# Nanobody substitutions against a Clostridium NUDIX hydrolase

The target is a NUDIX hydrolase from Clostridium: MEFPMHIVAAGALVTNERGEVLLVKNPYRGWEFPGGQIENGEDLIEGVTREVFEESGIIIKVDNLVGVYSNTKSYLGWDNETIVPTKVIFDFLATAEGGALKCSEESVEVGWFEKDKVLNMITEPWLLDRAEDMLKFNGEIVYRVYSSRPYEIFRETKL

The starting nanobody, numbered sequentially along its chain: EVQLVESGGGVVQPGRSLRLSCAASGFTFSDYDMHWVRQAPGKGLEWIGNINKEGRAFYNPSLKSLVTISRDDSTNTLYLQMNSLRAEDTAIYYCARADKRYRGGSIGDFDSWGKGTLVTVSS

In silico complex, binder last:
């Protein structure tokens, strides 16, 4: 017996003391905020903290949950063979506490960027909308149901 | 003139412990976050950890159980305690001063470095 598969993932908008935002450059998708899949046995904060460190070298303190995003449609991956399953995604605000910037195998560039430049750097529309949610967080949690290919929002509310 | 001088390196056997020191001068030591970085033969720089000006230490997760960073602001000294040393810990160990303006800068942007102290772990 196999249990149904969902990807659980988390991302973070990480700021430093100057108010700059941490971005990592994926070789295929371009600039994005750091994040990735939560591993079995991790809680969400453990997973996003690990992913931020692995991708950027930065140690963070997670401050707030910004949004919960249900991607309810699977799609073909880049190889035209792998089915990318449905996802549940949690995005957080975080502040840098330590570490030193470094690239990884998955992030060819990393850096701190001014807030007003971030939305011009991110190209994938579902990432851009999530980045905007994090940048304008006001204490209300975003709930969004969407698909990636095509990008379509089925439902959105504040909690 | 900003100076950072590491000491305490040398040849040690596997399984032993070693404490490195970094003597700082020419600046207000208590105002700065401080870092330890190492470079193994033929490898790039590896960030070991930092201790912020408030005294909290943060570590590379791969090394967390093996190292402890501390500072003594009254003597302007940064310390690295290393335990259970292995051959792969052979490296030149550097202390570095972070940019005062923000945390999370690049290793390349640390504004002052020591000359390093060599630690060789061999039987």
């Amino acid at each position: 017996m196999e249990f149904p598969m969902h990807i659980v993932a988390a991302g973070a908008l990480v700021t430093n003391e100057r108010g700059e935002v941490l971005l990592v450059k994926n070789p295929y998708r371009g600039w994005e905020f750091p994040g990735g899949q939560i591993e079995n046995g991790e809680d969400l904060i453990e997973g996003v903290t690990r992913e931020v460190f692995e991708e950027s070298g930065i140690i963070i303190k997670v401050d707030n949950l910004v949004g919960v995003y249900s991607n309810t449609k699977s799609y073909l991956g880049w190889d035209n063979e792998t089915i990318v399953p449905t996802k549940v995604i949690f995005d957080f605000l975080a502040t840098a506490e330590g570490g030193a910037l470094k690239c990884s195998e998955e992030s060819v560039e990393v850096g701190w960027f001014e807030k007003d430049k971030v939305l011009n750097m991110i190209t994938e529309p579902w990432l851009l909308d999530r980045a905007e949610d994090m940048l304008k967080f006001n204490g209300e949690i975003v709930y969004r149901v969407y698909s990636s290919r095509p990008y379509e929002i089925f439902r959105e509310t504040k909690l | 003139e900003v100076q950072l001088v590491e000491s305490g390196g040398g040849v040690v056997q596997p399984g032993r412990s070693l404490r490195l020191s970094c003597a700082a001068s020419g600046f207000t030591f208590s105002d700065y976050d401080m870092h330890w970085v190492r470079q193994a033969p033929g490898k790039g720089l590896e960030w070991i950890g930092n201790i912020n000006k408030e005294g909290r230490a943060f570590y590379n997760p791969s090394l967390k159980s093996l190292v402890t960073i501390s500072r003594d602001d009254s003597t302007n000294t940064l310390y690295l305690q290393m335990n259970s040393l292995r051959a792969e810990d052979t490296a030149i160990y550097y202390c570095a001063r972070a940019d005062k303006r923000y945390r999370g800068g690049s290793i390349g942007d640390f504004d002052s470095w020591g000359k390093g102290t060599l630690v060789t772990v061999s039987s």

All structures and outcomes here are computed predictions, with no experimental check.

## Arg101 to Ser and Arg103 to Ser

In the binder's CDR3, Arg101 sits near the target's like-charged Arg18, while Arg103 holds target Glu17 through packing, a salt bridge and a backbone hydrogen bond. With both changed to serine, predicted binding is improved, and this mutant becomes the template for further substitutions.

Both serines touch the target only lightly. Relief of charge repulsion may outweigh the lost salt bridge, though neither substitution is tested alone.

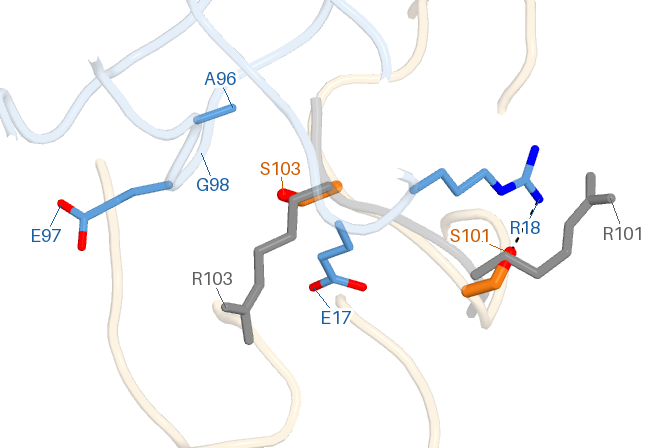
Arg101 to Ser and Arg103 to Ser (old side chains gray, new orange) near target Glu17 and Arg18 (blue). Throughout, dashed lines are the polar contacts of just the one model drawn; only those that persist from model to model count as bonds in the text.

## Tyr102 to Arg and Gly104 to Asn

Binder Tyr102, which rests against target Arg18, becomes arginine, and Gly104, whose backbone hydrogen-bonds to target Trp112, becomes asparagine. The pair is expected to enhance affinity and joins the template.

Arg102 only grazes target Trp112. Asn104 keeps the backbone bond and adds packing against target Gly98 and Trp112, plausibly filling space that glycine leaves empty.

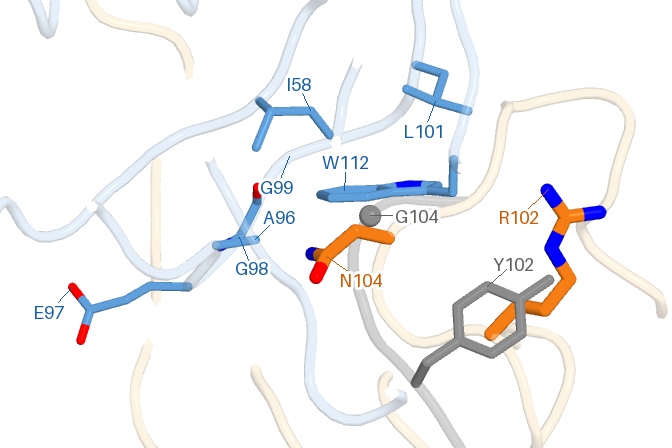
Tyr102 to Arg and Gly104 to Asn, with target Gly98 and Trp112.

## Phe58 to Asn and Ser106 to Phe

Phe58 in CDR2, lying across target Ile59, Glu97 and Gly98, becomes asparagine. Ser106 in CDR3, brushing target Leu101, becomes phenylalanine. Predicted binding is greatly reduced, so the template stays.

No reliable complex emerges. Losing the ring at 58, adding bulk at 106, or both could be responsible.

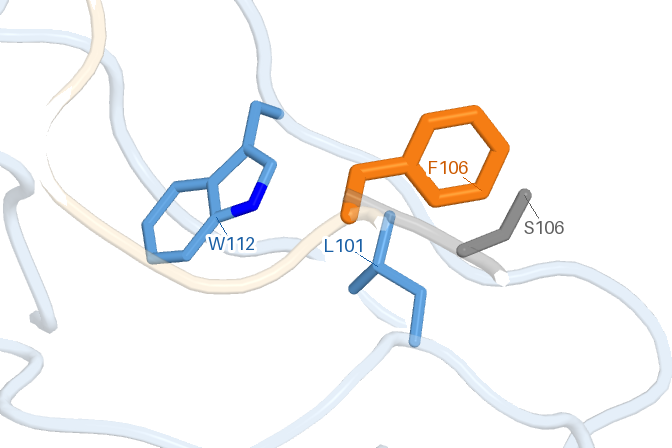
Ser106 to Phe beside target Leu101 and Trp112.

## Ser103 to Gln and Asn104 to Gly

Glutamine replaces binder Ser103, which skims target Glu17 and Gly99, and glycine replaces Asn104, which lies against target Gly98 and Trp112. This mutant is expected to be a weaker binder and is dropped.

Gln103 contacts target Glu17 and hydrogen-bonds to Ala96 and Trp112, but Gly104 keeps only its backbone bond. The lost packing probably outweighs those gains.

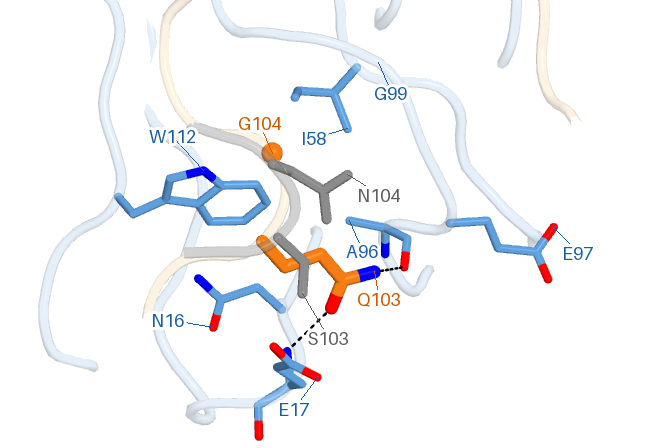
Ser103 to Gln and Asn104 to Gly, with target Glu17, Ala96 and Trp112.

## His35 to Tyr and Asn104 to Gly

His35 in CDR1, just reaching target Gly99, becomes tyrosine, while Asn104, against target Gly98 and Trp112, again becomes glycine. Predicted binding falls sharply, and neither is kept.

Tyr35 hydrogen-bonds to the target's Gly99 backbone, but the packing at 104 disappears and binder Phe58 loses target Ile59. The larger tyrosine may disturb the neighboring fit.

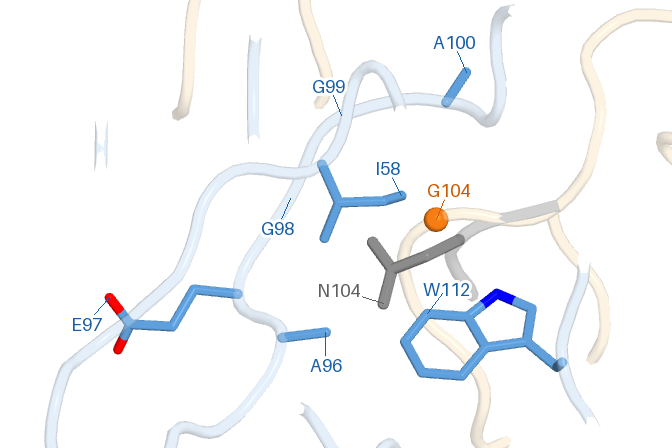
Asn104 to Gly near target Gly98 and Trp112.

## Phe58 to Tyr and Ser106 to Asn

Binder Phe58, over target Ile59, Glu97 and Gly98, becomes tyrosine, and Ser106, at the edge of target Leu101, becomes asparagine. Predicted binding is essentially unchanged, and the template stands.

Tyr58 preserves the ring's contacts, and Asn106 settles against target Leu101. Gains along CDR3 may offset the loss of binder Arg56's salt bridge to target Glu97.

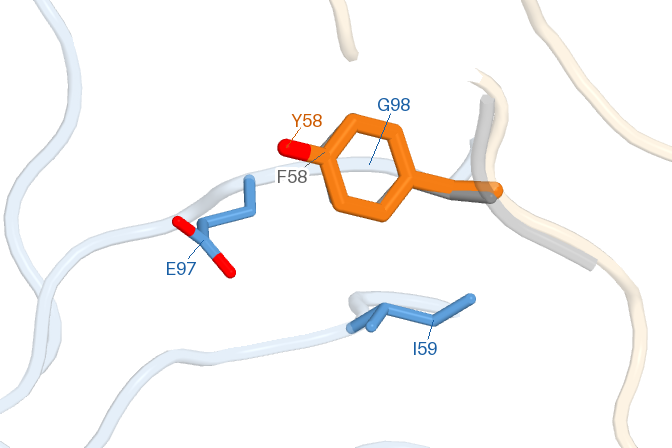
Phe58 to Tyr with target Ile59, Glu97 and Gly98.

## Gly105 to Leu and Ile107 to Met

Binder Gly105, hydrogen-bonded backbone to backbone with target Leu101, becomes leucine. Ile107, lightly touching target Ala100 and Leu101, becomes methionine. The pair is expected to reduce affinity and is set aside.

Both positions keep their contacts, so these do not explain the decline.

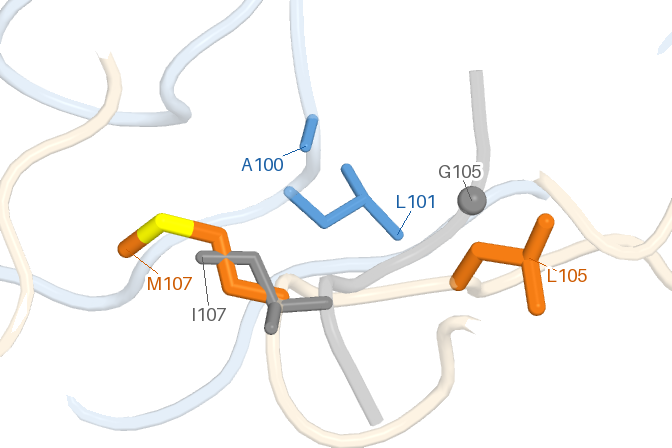
Gly105 to Leu and Ile107 to Met beside target Ala100 and Leu101.

## Lys53 to His and Phe58 to His

Histidine replaces two CDR2 residues: Lys53, which has no consistent target contact, and Phe58, which covers target Ile59, Glu97 and Gly98. The mutant is expected to be a much weaker binder and is discarded.

Its placement is uncertain. The smaller, more polar histidine ring may serve poorly at 58, although an effect at 53 cannot be excluded.

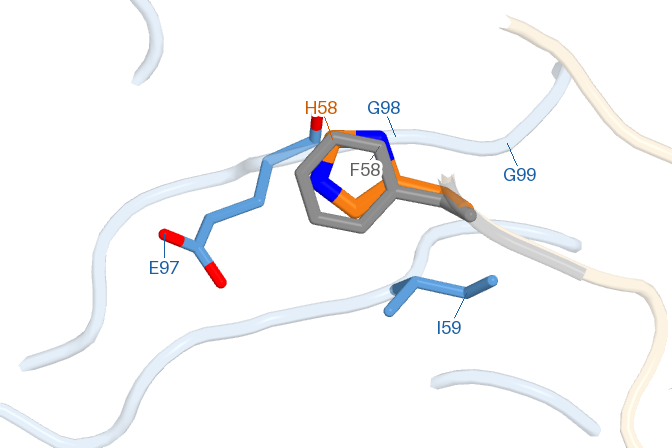
Phe58 to His, overlaid on the template's pose, with target Ile59, Glu97 and Gly98.

## Asn50 to Leu and Gly105 to Phe

Asn50 in CDR2, which hydrogen-bonds to the target's Gly99 backbone, becomes leucine. Binder Gly105, paired with target Leu101, becomes phenylalanine. Predicted binding is greatly reduced, leaving the template in place.

There is no dependable structure to inspect, but leucine's side chain cannot hydrogen-bond, and phenylalanine may crowd the loop.

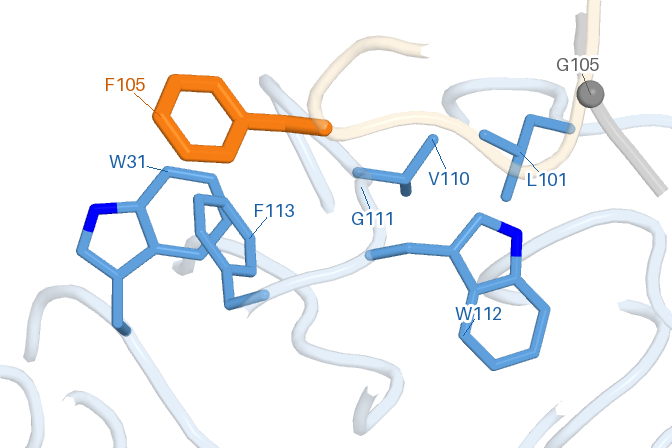
Gly105 to Phe, overlaid on the template's pose, near target Trp31, Leu101 and Trp112.

## His35 to Gln and Asn104 to Ser

Binder His35, grazing target Gly99, becomes glutamine, and Asn104, nestled against target Gly98 and Trp112, becomes serine. Together they are expected to reduce affinity severely and are not retained.

The binding mode is unresolved. Serine may be too short to maintain the packing, or position 35 may tolerate change poorly.

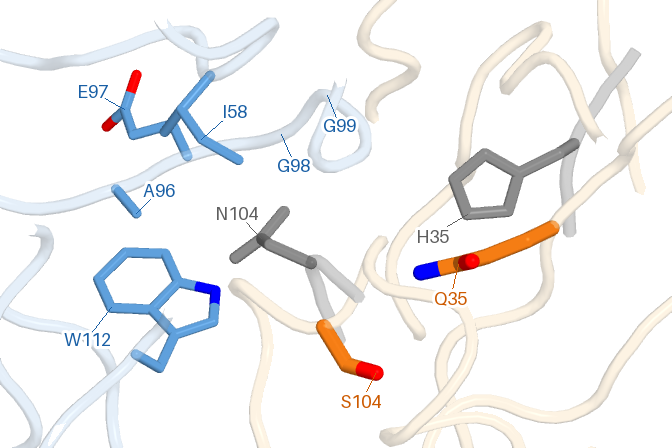
His35 to Gln and Asn104 to Ser, with target Gly98, Gly99 and Trp112.

## Ser106 to Asp and Phe110 to Val

In CDR3, Ser106 and Phe110 make glancing contact with target Leu101 and Ala100, respectively. With aspartate and valine in their places, predicted binding is far weaker, and the template stays.

The nanobody cannot be placed reliably, and such light contacts explain little. Phe110 might support the loop's shape.

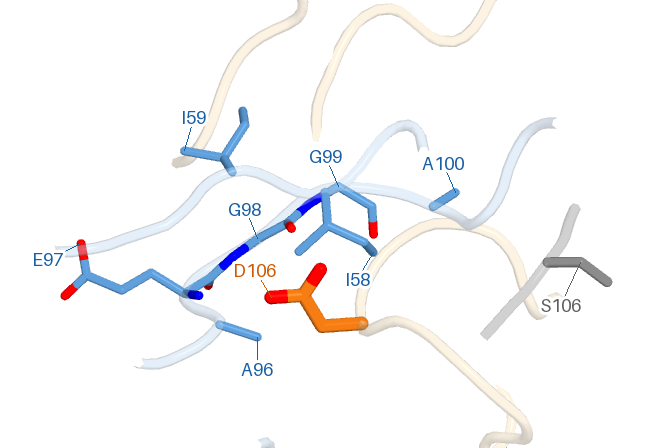
Ser106 to Asp, overlaid on the template's pose, with target Glu97, Gly99 and Ala100.

## Tyr59 to Met and Ser103 to Asn

Tyr59 in CDR2, brushing target Ile59, becomes methionine, and binder Ser103, skimming target Glu17 and Gly99, becomes asparagine. Predicted binding is about the same, so neither is adopted.

Met59 remains peripheral, while Asn103 hydrogen-bonds to target Glu17. That bond may add little because water competes for both partners.

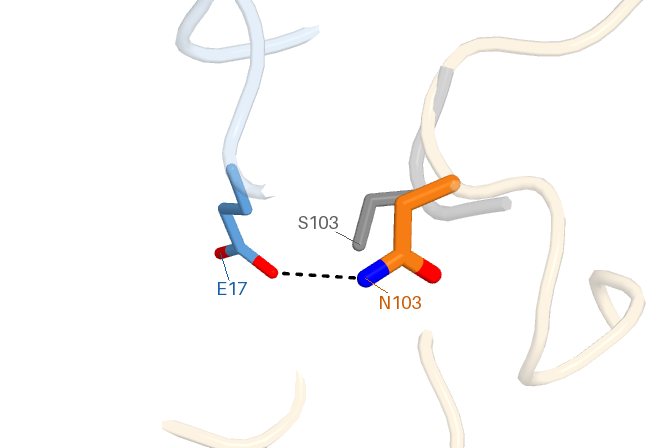
Ser103 to Asn beside target Glu17.

## Ser103 to Val and Gly105 to Tyr

Valine replaces binder Ser103, loosely touching target Glu17 and Gly99, and tyrosine replaces Gly105, the backbone partner of target Leu101. The mutant is expected to bind more weakly and is dropped.

Val103 meets target Asn16, and Tyr105 keeps the backbone bond while leaning on target Ala100. However, binder Trp47 loses Ala100, and Asn104 loses its bond to target Trp112, suggesting that new contacts displace useful ones.

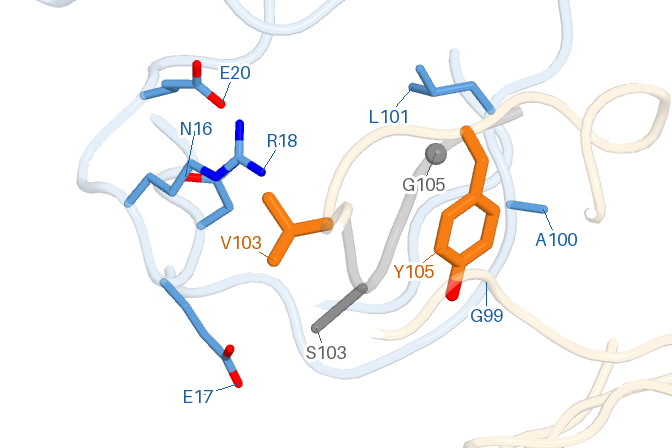
Ser103 to Val and Gly105 to Tyr, with target Asn16, Ala100 and Leu101.

## Lys100 to Pro and Asn104 to Tyr

Lys100 in CDR3, without a stable target contact, becomes proline, and Asn104, against target Gly98 and Trp112, becomes tyrosine. This mutant is expected to be a stronger binder and becomes the template.

Tyr104 spreads across target Asn16, Ala96, Glu97, Gly98 and Trp112, keeping the Trp112 bond and adding hydrogen bonds to the Ala96 and Glu97 backbones. Pro100's backbone bonds to target Arg18, and binder Ser103 now engages target Asn16, Arg18 and Trp112. Tyrosine probably fills the site better and proline may stiffen the loop, but their contributions cannot be separated.

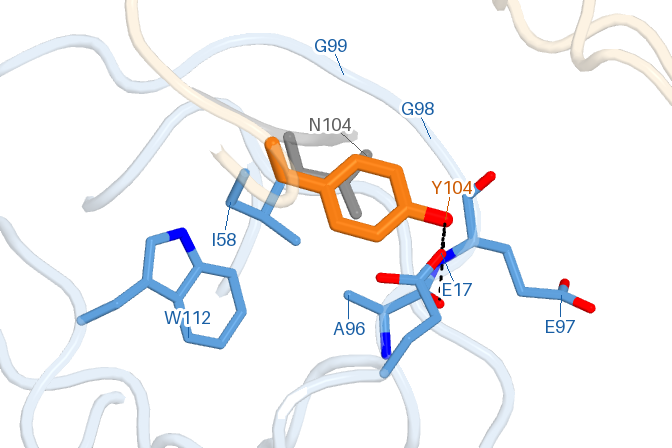
Asn104 to Tyr among target Ala96, Glu97, Gly98 and Trp112.

## Gly105 to Tyr and Ser106 to Leu

Binder Gly105 hydrogen-bonds to target Leu101, and Ser106 now rests against it. Changing them to tyrosine and leucine, respectively, is expected to reduce affinity greatly, so the template holds.

Leu106 keeps the packing, but the backbone bond shifts from position 105 to Ile107, and binder Ser103 and Tyr104 lose contacts. The added bulk seems to push the loop out of register.

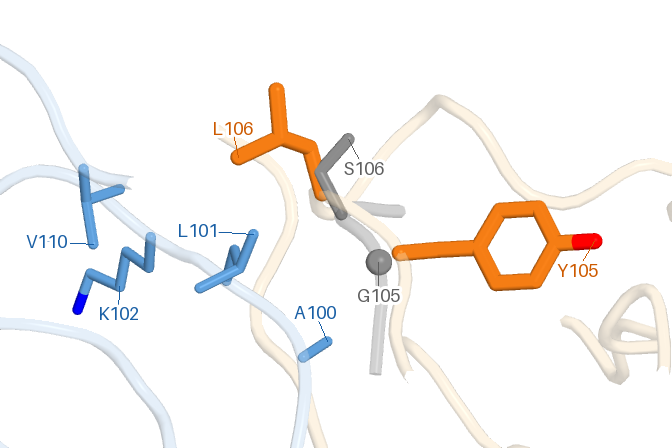
Gly105 to Tyr and Ser106 to Leu near target Ala100 and Leu101.

## Phe58 to Tyr and Gly105 to Ser

Binder Phe58, on target Ile59, Glu97 and Gly98, becomes tyrosine, and Gly105, bonded to target Leu101, becomes serine. Predicted binding is effectively unchanged, and the template is retained.

Both positions preserve their contacts, although binder Arg56 again loses its salt bridge. Serine is apparently small enough to fit at 105.

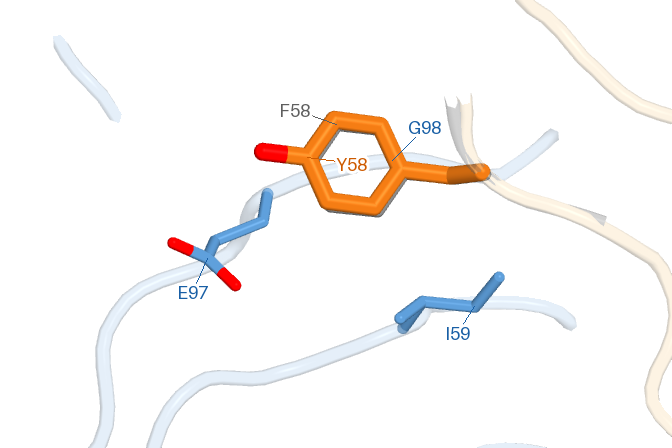
Phe58 to Tyr alongside target Ile59, Glu97 and Gly98.

## Asn50 to Pro and Ser101 to Asn

Binder Asn50, hydrogen-bonded to target Gly99, becomes proline, and Ser101, whose backbone bonds to target Arg18, becomes asparagine. Predicted binding drops steeply, and the pair is discarded.

No trustworthy arrangement is found. Proline cannot reproduce asparagine's side-chain bond and may distort the strand.

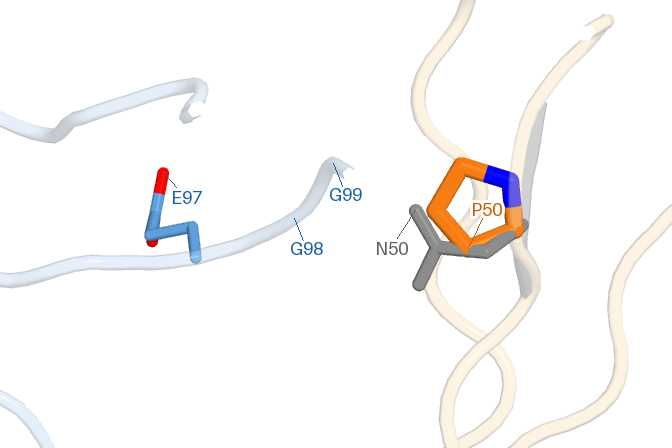
Asn50 to Pro, overlaid on the template's pose, near target Glu97, Gly98 and Gly99.

## Ser101 to Ala and Tyr104 to Thr

Alanine replaces binder Ser101, bonded to target Arg18, and threonine replaces Tyr104, which spans target Asn16, Ala96 through Gly98, and Trp112. Predicted binding is reduced, so neither is kept.

Thr104 contacts only target Trp112, and binder positions 100 and 101 lose their bonds to target Arg18. Threonine probably lacks the reach to anchor the loop, though Ala101 may contribute.

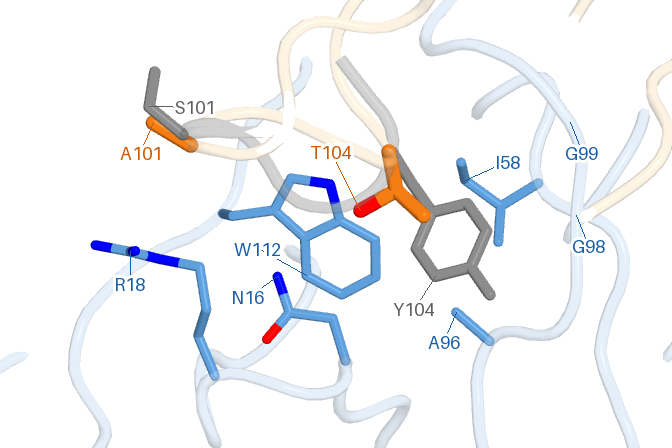
Ser101 to Ala and Tyr104 to Thr, with target Asn16, Arg18 and Trp112.

## The best design and what the target favors

The best design carries Lys100 to Pro, Arg101 to Ser, Tyr102 to Arg, Arg103 to Ser and Gly104 to Tyr, and is expected to be a much stronger binder than the starting nanobody.

Its sequence: EVQLVESGGGVVQPGRSLRLSCAASGFTFSDYDMHWVRQAPGKGLEWIGNINKEGRAFYNPSLKSLVTISRDDSTNTLYLQMNSLRAEDTAIYYCARADPSRSYGSIGDFDSWGKGTLVTVSS

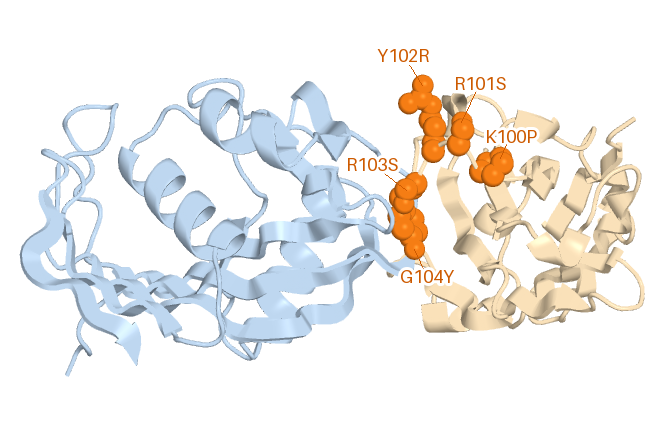
The final complex, with the target pale blue, the binder pale orange and the changed side chains as orange spheres.

The predictions favor a CDR3 with tyrosine at 104, combining broad packing with hydrogen bonds to the target's backbone. They also favor small, neutral residues at 101 and 103 near target Arg18, along with proline at 100. Position 105 is best left as glycine or serine, pairing with the backbone of target Leu101.

Elsewhere, the modelled interface rests on phenylalanine or tyrosine at 58 and on Asn50's bond to target Gly99. Framework residues Trp47, Asn60 and Pro61, never varied here, lie against target Phe53. The changes to avoid, all judged from paired substitutions, are bulk at 105, a short side chain at 104, a smaller polar residue at 58, and replacement of His35 or Asn50.